The target is the bacterial tyrosine-protein kinase PtkA.

Target sequence: MRRAVIFDLDGVLVDSFAVMYEAFAVAYKEVVGDGPAPFDEYRRHLGRYFPDIMRIMGLPLEMEEPFVRESYRLASQVPVFDGVPELLTTLRARGFRLAVATGKSGPRARSLLGRLGLLPFFDHVIGSDEVARPKPAPDIVEHALDLLGFSPEQAVMVGDAPTDIASAHGAGVTSAGALWALSETDELLAAEPAVLLNRPADLLALCPSVPGD

Starting minibinder: PDYDKLSPEELKKLLEAILNSGKSEAEKQRILNEIYRRARKKGKKELIKVMIEFTRKNPQFVVAFIPLN

The predicted pose of the binder on its target:
Amino acid sequence: MRRAVIFDLDGVLVDSFAVMYEAFAVAYKEVVGDGPAPFDEYRRHLGRYFPDIMRIMGLPLEMEEPFVRESYRLASQVPVFDGVPELLTTLRARGFRLAVATGKSGPRARSLLGRLGLLPFFDHVIGSDEVARPKPAPDIVEHALDLLGFSPEQAVMVGDAPTDIASAHGAGVTSAGALWALSETDELLAAEPAVLLNRPADLLALCPSVPGD
Amino acid sequence: PDYDKLSPEELKKLLEAILNSGKSEAEKQRILNEIYRRARKKGKKELIKVMIEFTRKNPQFVVAFIPLN
Repeated sequence: MRRAVIFDLDGVLVDSFAVMYEAFAVAYKEVVGDGPAPFDEYRRHLGRYFPDIMRIMGLPLEMEEPFVRESYRLASQVPVFDGVPELLTTLRARGFRLAVATGKSGPRARSLLGRLGLLPFFDHVIGSDEVARPKPAPDIVEHALDLLGFSPEQAVMVGDAPTDIASAHGAGVTSAGALWALSETDELLAAEPAVLLNRPADLLALCPSVPGD
Repeated sequence: PDYDKLSPEELKKLLEAILNSGKSEAEKQRILNEIYRRARKKGKKELIKVMIEFTRKNPQFVVAFIPLN
């Protein structure tokens, strides 16, 4: 039945939190100036496309260039979550097709995954700049399904943010809430994921091998 | 049973009883799925958190409301 997995990137595959905060801090200092960067508000919007976050926060869009520059510079410092390479290896061995649907731009996401050795696992990597409407709209999940060649019933979307859950549901795709990066779960639980995953390996329960006849 | 009407403490006791029962793992998982389905439908976040903690301690199980075979 299931043949595809669509992953969010940040907070699911890679622990990019510290790098994104550092890149945000550098961009804030260069464009806005000295003073406390509004990390608490920025954190609430993680998972969204960066220019949209700036618009929501009322911050200058000029922050994008230094933020992206620093994100590329710091990319090799981003840890992969424990169990993720093993999960991806096992899913491919079971015949699953894999995609990334991320709040990041496509070029940034592909560059990061390439630097971390994860890019070869994915049939497609799709950024928010490559669809008409970013998460929570269903567009990125629908686009992933089109590229993979599967119906919504054949896929599961794995995400750590309410925007991931909403995007999956709007596309008719089963949602799996990833808990391993979260310090608190209330917002994710309020989005009502179909499945909750305590660790990457828990996803395998949704993705049994297709047995030989 | 009305799983969504349990207190968190009552649910902890029920989950331990299920774990220690003679039921197959598939039957145990089916019961966990129904508990989540009902708790999710009624917005019972405290019950869902009990299930998260239980499945963290018992990794052979997953929190889901859909069939997992």

All structures here were modelled and all effects on binding were predicted from those models, so nothing was measured.

Round 1 combined Lys45Ile/Pro59Ser/Val62Tyr/Leu68Tyr in the binder and was predicted to improve binding greatly. On the binder's third helix, Lys45 had rested against target Ala190, whereas Ile45 lay against target Leu189, a natural partner for a branched hydrocarbon. In the binder's C-terminal loop, Val62 had only grazed the surface, and the larger Tyr62 settled onto target Ala205. Ser59 stayed as peripheral as the proline had been. Tyr68 gave up the leucine's contact with target Leu206, and backbone hydrogen bonds from binder Ile52 and Arg56 also disappeared. The new packing at 45 and 62 plausibly outweighed these losses, though no single swap could be credited. This variant became the template, the design on which further swaps were made.

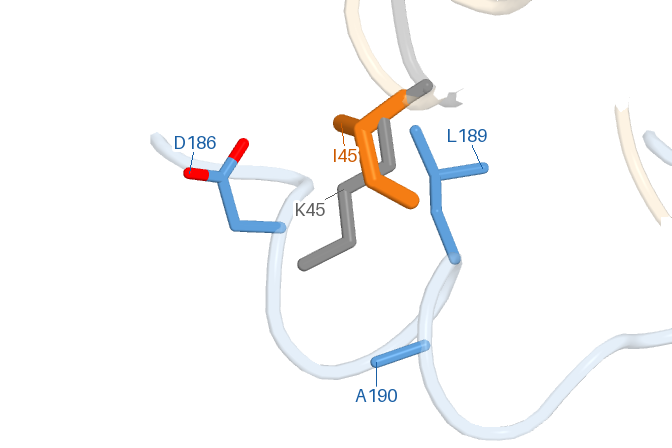
Lys45Ile beside target Asp186, Leu189 and Ala190, with the old side chain in gray, the new one in orange and target residues in blue. Each close-up shows one of several predicted models, with close polar atoms joined by dashes; only those that persist from model to model count as bonds in the text.

Round 2, Ile45Trp/Ile52Tyr/Ile66Trp/Asn69Arg, was predicted to be strongly deleterious. The variant could not be placed reliably on the target, so there were no new contacts to interpret. In the template, Ile52 on the third helix sat against target Leu179, Leu189 and Leu196, with Ile45 sharing Leu189. Bulky aromatics may have crowded this leucine patch, but the loop swaps could also have contributed. The template was kept.

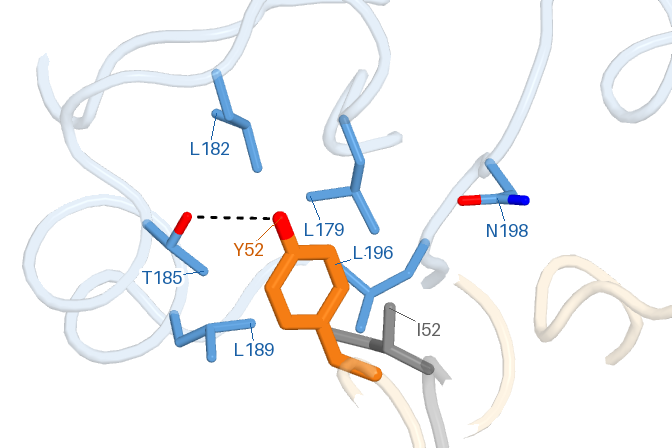
Ile52Tyr among target residues including Leu179, Leu189, Leu196 and Asn198.

In round 3, Arg40Asn alone was predicted to impair binding severely. From the binder's second helix, Arg40 had hydrogen-bonded to the backbone of target Glu192 and Pro193 while lying against Glu192. With asparagine there, no dependable bound arrangement emerged. Asparagine can donate hydrogen bonds too, but it is much shorter and uncharged, so it probably could not reach and hold this target loop. Arg40 stayed.

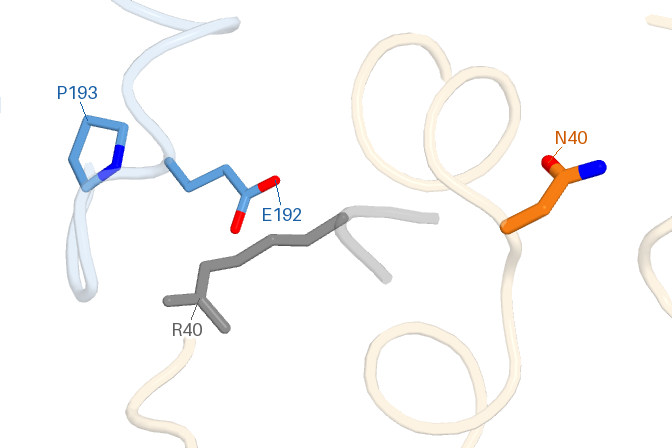
Arg40Asn near target Glu192 and Pro193, with the variant superimposed on the template's pose.

Round 4 tried Lys49Arg, which was predicted to impair binding. At this third-helix position, both lysine and arginine formed a salt bridge with target Asp186, so the contacts did not explain the difference. Preserving a charge pair was no guarantee of an equivalent design, and the lysine was retained.

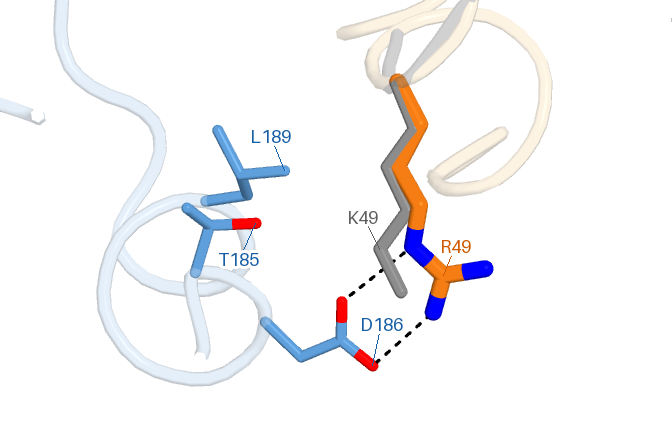
Lys49Arg alongside target Thr185, Asp186 and Leu189.

Phe65Ser, in round 5, was predicted to be beneficial. In the template, this loop residue had held target Ala194 through a backbone-to-backbone hydrogen bond, with no steady packing from its ring. Serine preserved that bond and added another from its hydroxyl to the Ala194 backbone. Binder Tyr62 also picked up a contact with target Leu206. A small polar side chain seemed better suited to this accessible stretch of target backbone than an idle aromatic ring, and Ser65 entered the template.

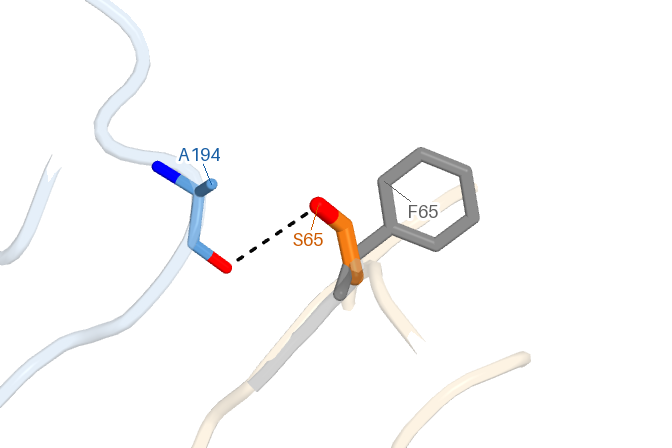
Phe65Ser next to target Ala194.

Round 6 made the swap Ile52Val and was predicted to be deleterious. Isoleucine had spanned target Leu179, Leu189 and Leu196, but valine, one carbon smaller, reached only Leu179. Elsewhere, binder Ile45 gained a contact with target Ala190, and Tyr62 lost the one with target Leu206. The likeliest cost was an underfilled hydrophobic patch, and the template kept Ile52.

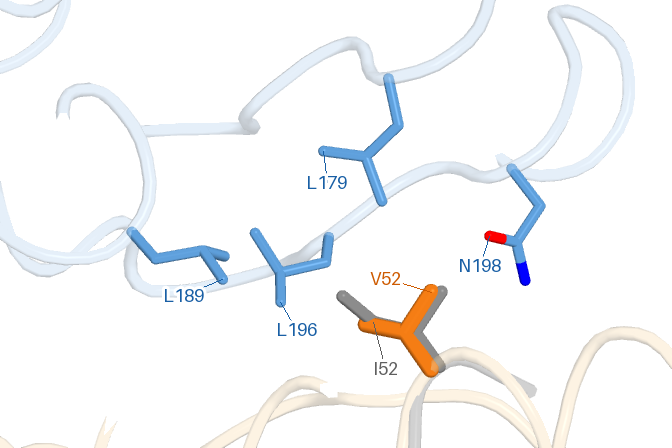
Ile52Val facing target Leu179, Leu189, Leu196 and Asn198.

For round 7, Tyr36Met/Lys49His/Ile52Tyr/Ala64Met was predicted to impair binding sharply. The modelled complex was too uncertain to read, which left only the old contacts as a guide. Tyr36, on the binder's second helix, had hydrogen-bonded to the backbone of target Pro193 and leaned on target Leu196, and methionine has no hydroxyl for that bond. Histidine, being mostly uncharged, would be a poor salt-bridge partner for target Asp186. The larger residues at 52 and 64 might not have fitted against the target's leucine patch and Val195. Ile52Tyr had also been part of round 2, but neither round isolated it. None of these swaps was carried forward.

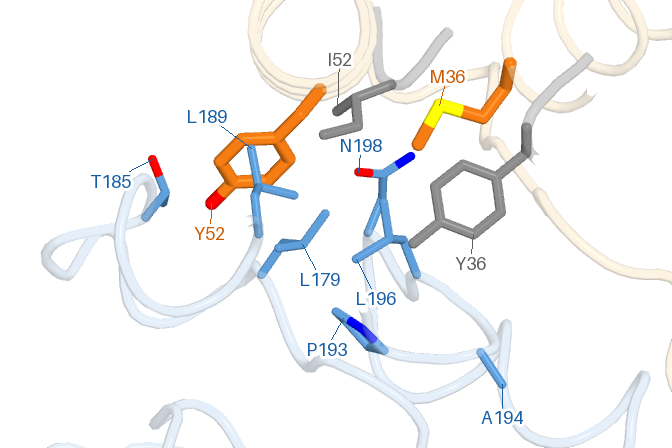
Ile52Tyr and Tyr36Met with target residues including Leu179, Leu189, Pro193 and Leu196.

Round 8 brought Arg40Lys/Arg56His/Ser65Leu/Asn69Val, a set predicted to be highly deleterious. Again the binder found no trustworthy placement. Lysine kept the charge at 40 but lacked the forked guanidinium group that had engaged the backbone of target Glu192 and Pro193. Leucine removed the hydroxyl that had bonded to target Ala194, and histidine replaced a third-helix arginine that had both bonded to and lain against target Asn198. Binder Asn69 had made only glancing contact. With several plausible causes, the loss could not be assigned to one, and the template stood.

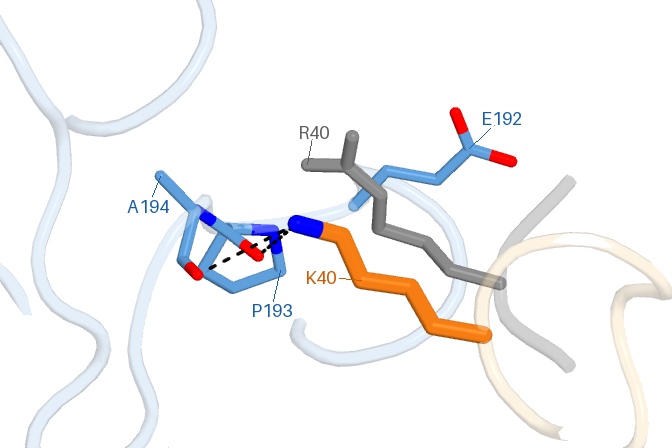
Arg40Lys by target Glu192, Pro193 and Ala194.

In round 9, Asn69Asp was predicted to be neutral. The binder's terminal asparagine had merely brushed target Ala205 and Pro208, and aspartate made no lasting contact, so there was apparently little to lose. The contact between binder Tyr62 and target Leu206 also vanished without evident cost. The template remained unchanged.

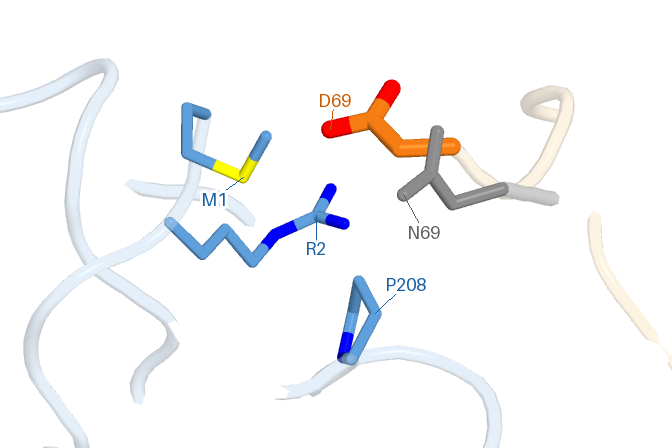
Asn69Asp with target Met1, Arg2 and Pro208.

Round 10 tested Arg56His by itself, and it was predicted to impair binding greatly. Histidine lost both the hydrogen bond and the packing that arginine had made with target Asn198, leaving a bond from its own backbone to target Arg199. Binder Tyr62 again slipped off target Leu206, although round 9 suggested that this mattered little. The short, rigid ring probably could not lie along Asn198 as a flexible chain could. This swap might therefore have accounted for much of round 8, without clearing the other swaps made there. It was not adopted.

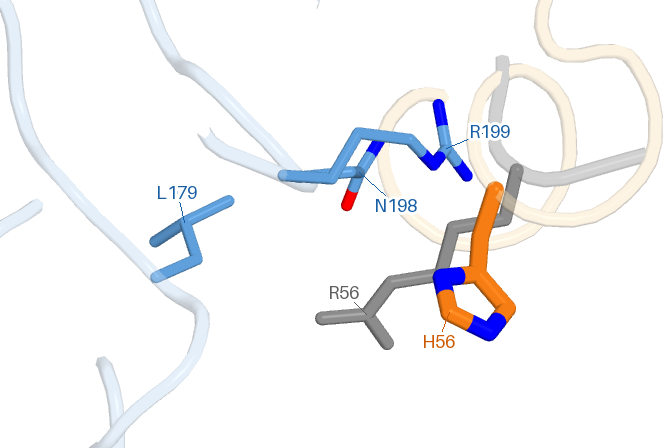
Arg56His near target Leu179, Asn198 and Arg199.

Round 11, Tyr68Leu, was predicted to improve binding. Tyrosine had found no stable partner, while leucine, the starting residue at this loop position, nestled against Ala205 and Leu206 on a target helix. Binder Tyr62 traded its contact with target Leu206 for one with Asp202, and binder Arg40 lost its bond to the target's Glu192 backbone while keeping the one to Pro193. A compact aliphatic side chain appeared to fit this small nonpolar surface better, which suggested that round 1 had gained despite its Leu68Tyr swap. Leu68 joined the template.

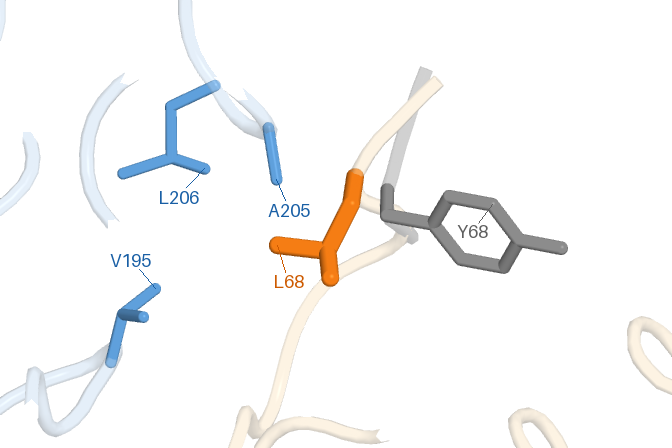
Tyr68Leu beside target Val195, Ala205 and Leu206.

Ser65Ile followed in round 12 and was predicted to be deleterious. Isoleucine maintained the backbone pairing with target Ala194 and added nonpolar contact there, but it could not make serine's side-chain hydrogen bond. Binder Arg40 regained its bond to target Glu192, while Tyr62 came away from target Asp202. Since both phenylalanine and isoleucine fared worse than serine, the hydroxyl looked more valuable here than hydrophobic bulk. Ser65 was kept.

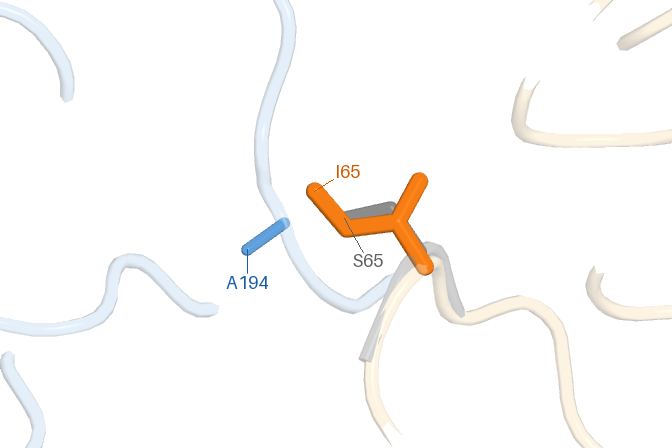
Ser65Ile next to target Ala194.

In round 13, Arg56Glu was predicted to leave binding essentially unchanged. Glutamate lost the hydrogen bond to target Asn198 but still lay against that residue, and binder Arg40 recovered its bond to the target's Glu192 backbone. Neither positive charge nor the hydrogen bond therefore seemed essential at 56. What arginine and glutamate shared, and histidine lacked, was a flexible chain packed along Asn198. With no clear gain, the template retained Arg56.

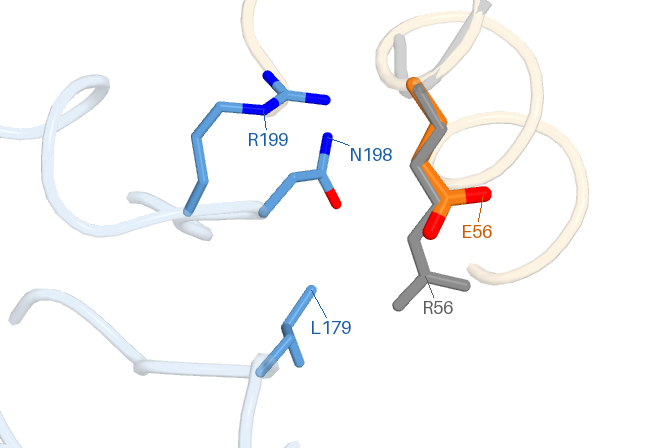
Arg56Glu with target Leu179, Asn198 and Arg199.

Round 14 introduced Tyr62Gln, which was predicted to be strongly deleterious. The tyrosine had covered target Asp202 and Ala205. Glutamine still touched Asp202 and even hydrogen-bonded to its backbone, but it lost Ala205, and the neighbouring loop contacts changed. Binder Val63 lost its backbone pairing with target Leu196, and Ser65 lost its bonds to target Ala194. New contacts from binder Pro67 to target Thr174 and Val195 evidently did not compensate. The ring may have helped to seat this loop along the target's strand, although the starting design had managed the backbone pairing with valine at 62. Tyr62 stayed.

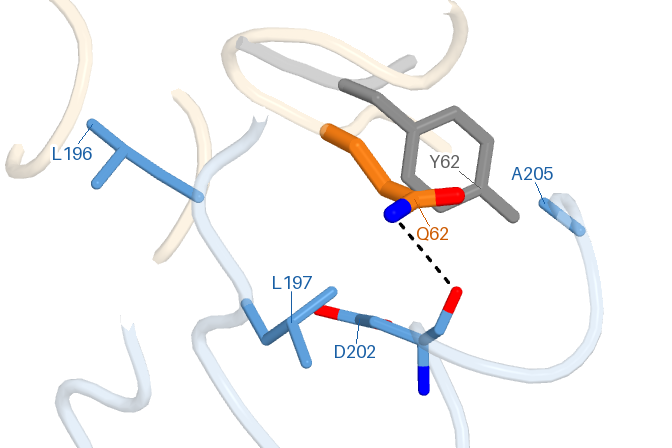
Tyr62Gln among target Leu196, Leu197, Asp202 and Ala205.

Tyr36Leu/Ile48Val/Ile52Leu/Leu68Gly, in round 15, was predicted to impair binding severely. The third-helix swaps preserved their contacts: Val48 still met target Leu189, and Leu52 covered the leucine patch while adding a backbone hydrogen bond to target Asn198. In contrast, Leu36 lost the tyrosine's hold on target Pro193 and Leu196, and Gly68 had no side chain to offer target Ala205 and Leu206. Binder Arg40 shifted its packing from target Glu192 to Leu196, Val63 lost its backbone bond to target Leu196, and Ala64 left target Val195, while binder Thr55 and Phe61 gained backbone bonds to target Arg199. The contacts made 36 and 68 the main suspects, though neither swap was tested alone. The set was dropped.

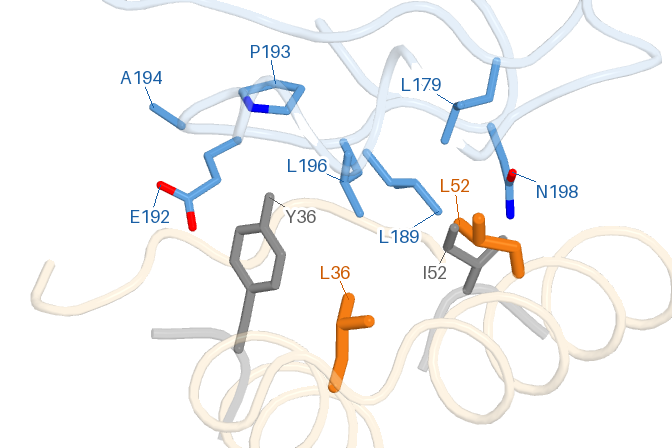
Ile52Leu and Tyr36Leu with target residues including Leu179, Leu189, Pro193 and Leu196.

Round 16, Asn69Ser, was predicted to be neutral. In this template Asn69 rested on target Pro208, whereas serine only skimmed target Arg2, Ala205 and Pro208. Binder Ile45 gained a contact with target Asp186. As with aspartate, the terminal side chain seemed to matter little, and Asn69 was left in place.

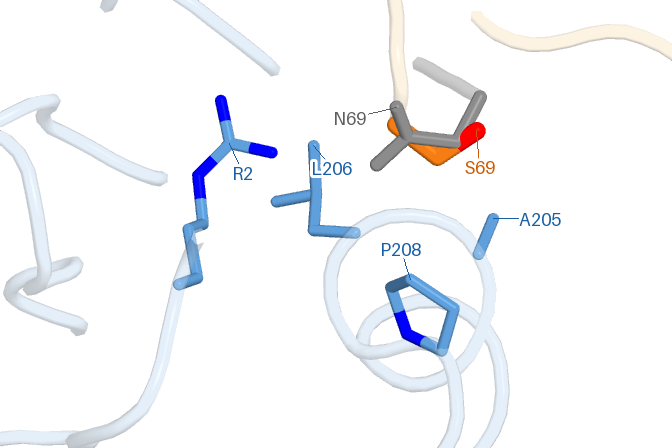
Asn69Ser near target Arg2, Ala205, Leu206 and Pro208.

The best design overall was the template from round 11. It differed from the start by Lys45Ile/Pro59Ser/Val62Tyr/Phe65Ser, had a confidently modelled interface and was predicted to bind far better.

Final minibinder: PDYDKLSPEELKKLLEAILNSGKSEAEKQRILNEIYRRARKKGKIELIKVMIEFTRKNSQFYVASIPLN

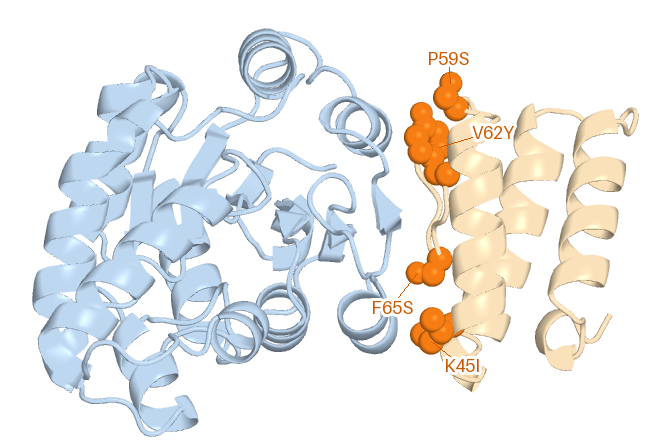
The whole final complex, with the target in pale blue, the binder in pale orange and the side chains that differ from the start as orange spheres.

Taken together, the predictions favored a binder that covered PtkA's Leu179, Leu189 and Leu196 with medium-sized aliphatic side chains, with Ile52 spanning the patch and Ile45 and Ile48 meeting Leu189. Beside that patch, they favored long hydrogen-bond donors, binder Tyr36 and Arg40, directed at the target backbone around Pro193, and Lys49 opposite target Asp186. Position 56 suited a flexible chain of either charge lying along target Asn198, to which binder Thr55 also bonded. In the binder's loop, the preferred arrangement paired the backbones of residues 63 and 65 with target Leu196 and Ala194, with a small hydroxyl side chain at 65. Tyrosine at 62 and leucine at 68 covered the target helix bearing Asp202, Ala205 and Leu206, while position 69 tolerated other small polar residues.

The predictions argued against shortening the side chains at 40 or 52, and against arginine at 49, histidine at 56, glutamine at 62, hydrophobic bulk at 65 and tyrosine at 68. Placing large aromatics on the leucine patch and replacing Tyr36 also looked unfavorable, though that evidence came only from combined swaps.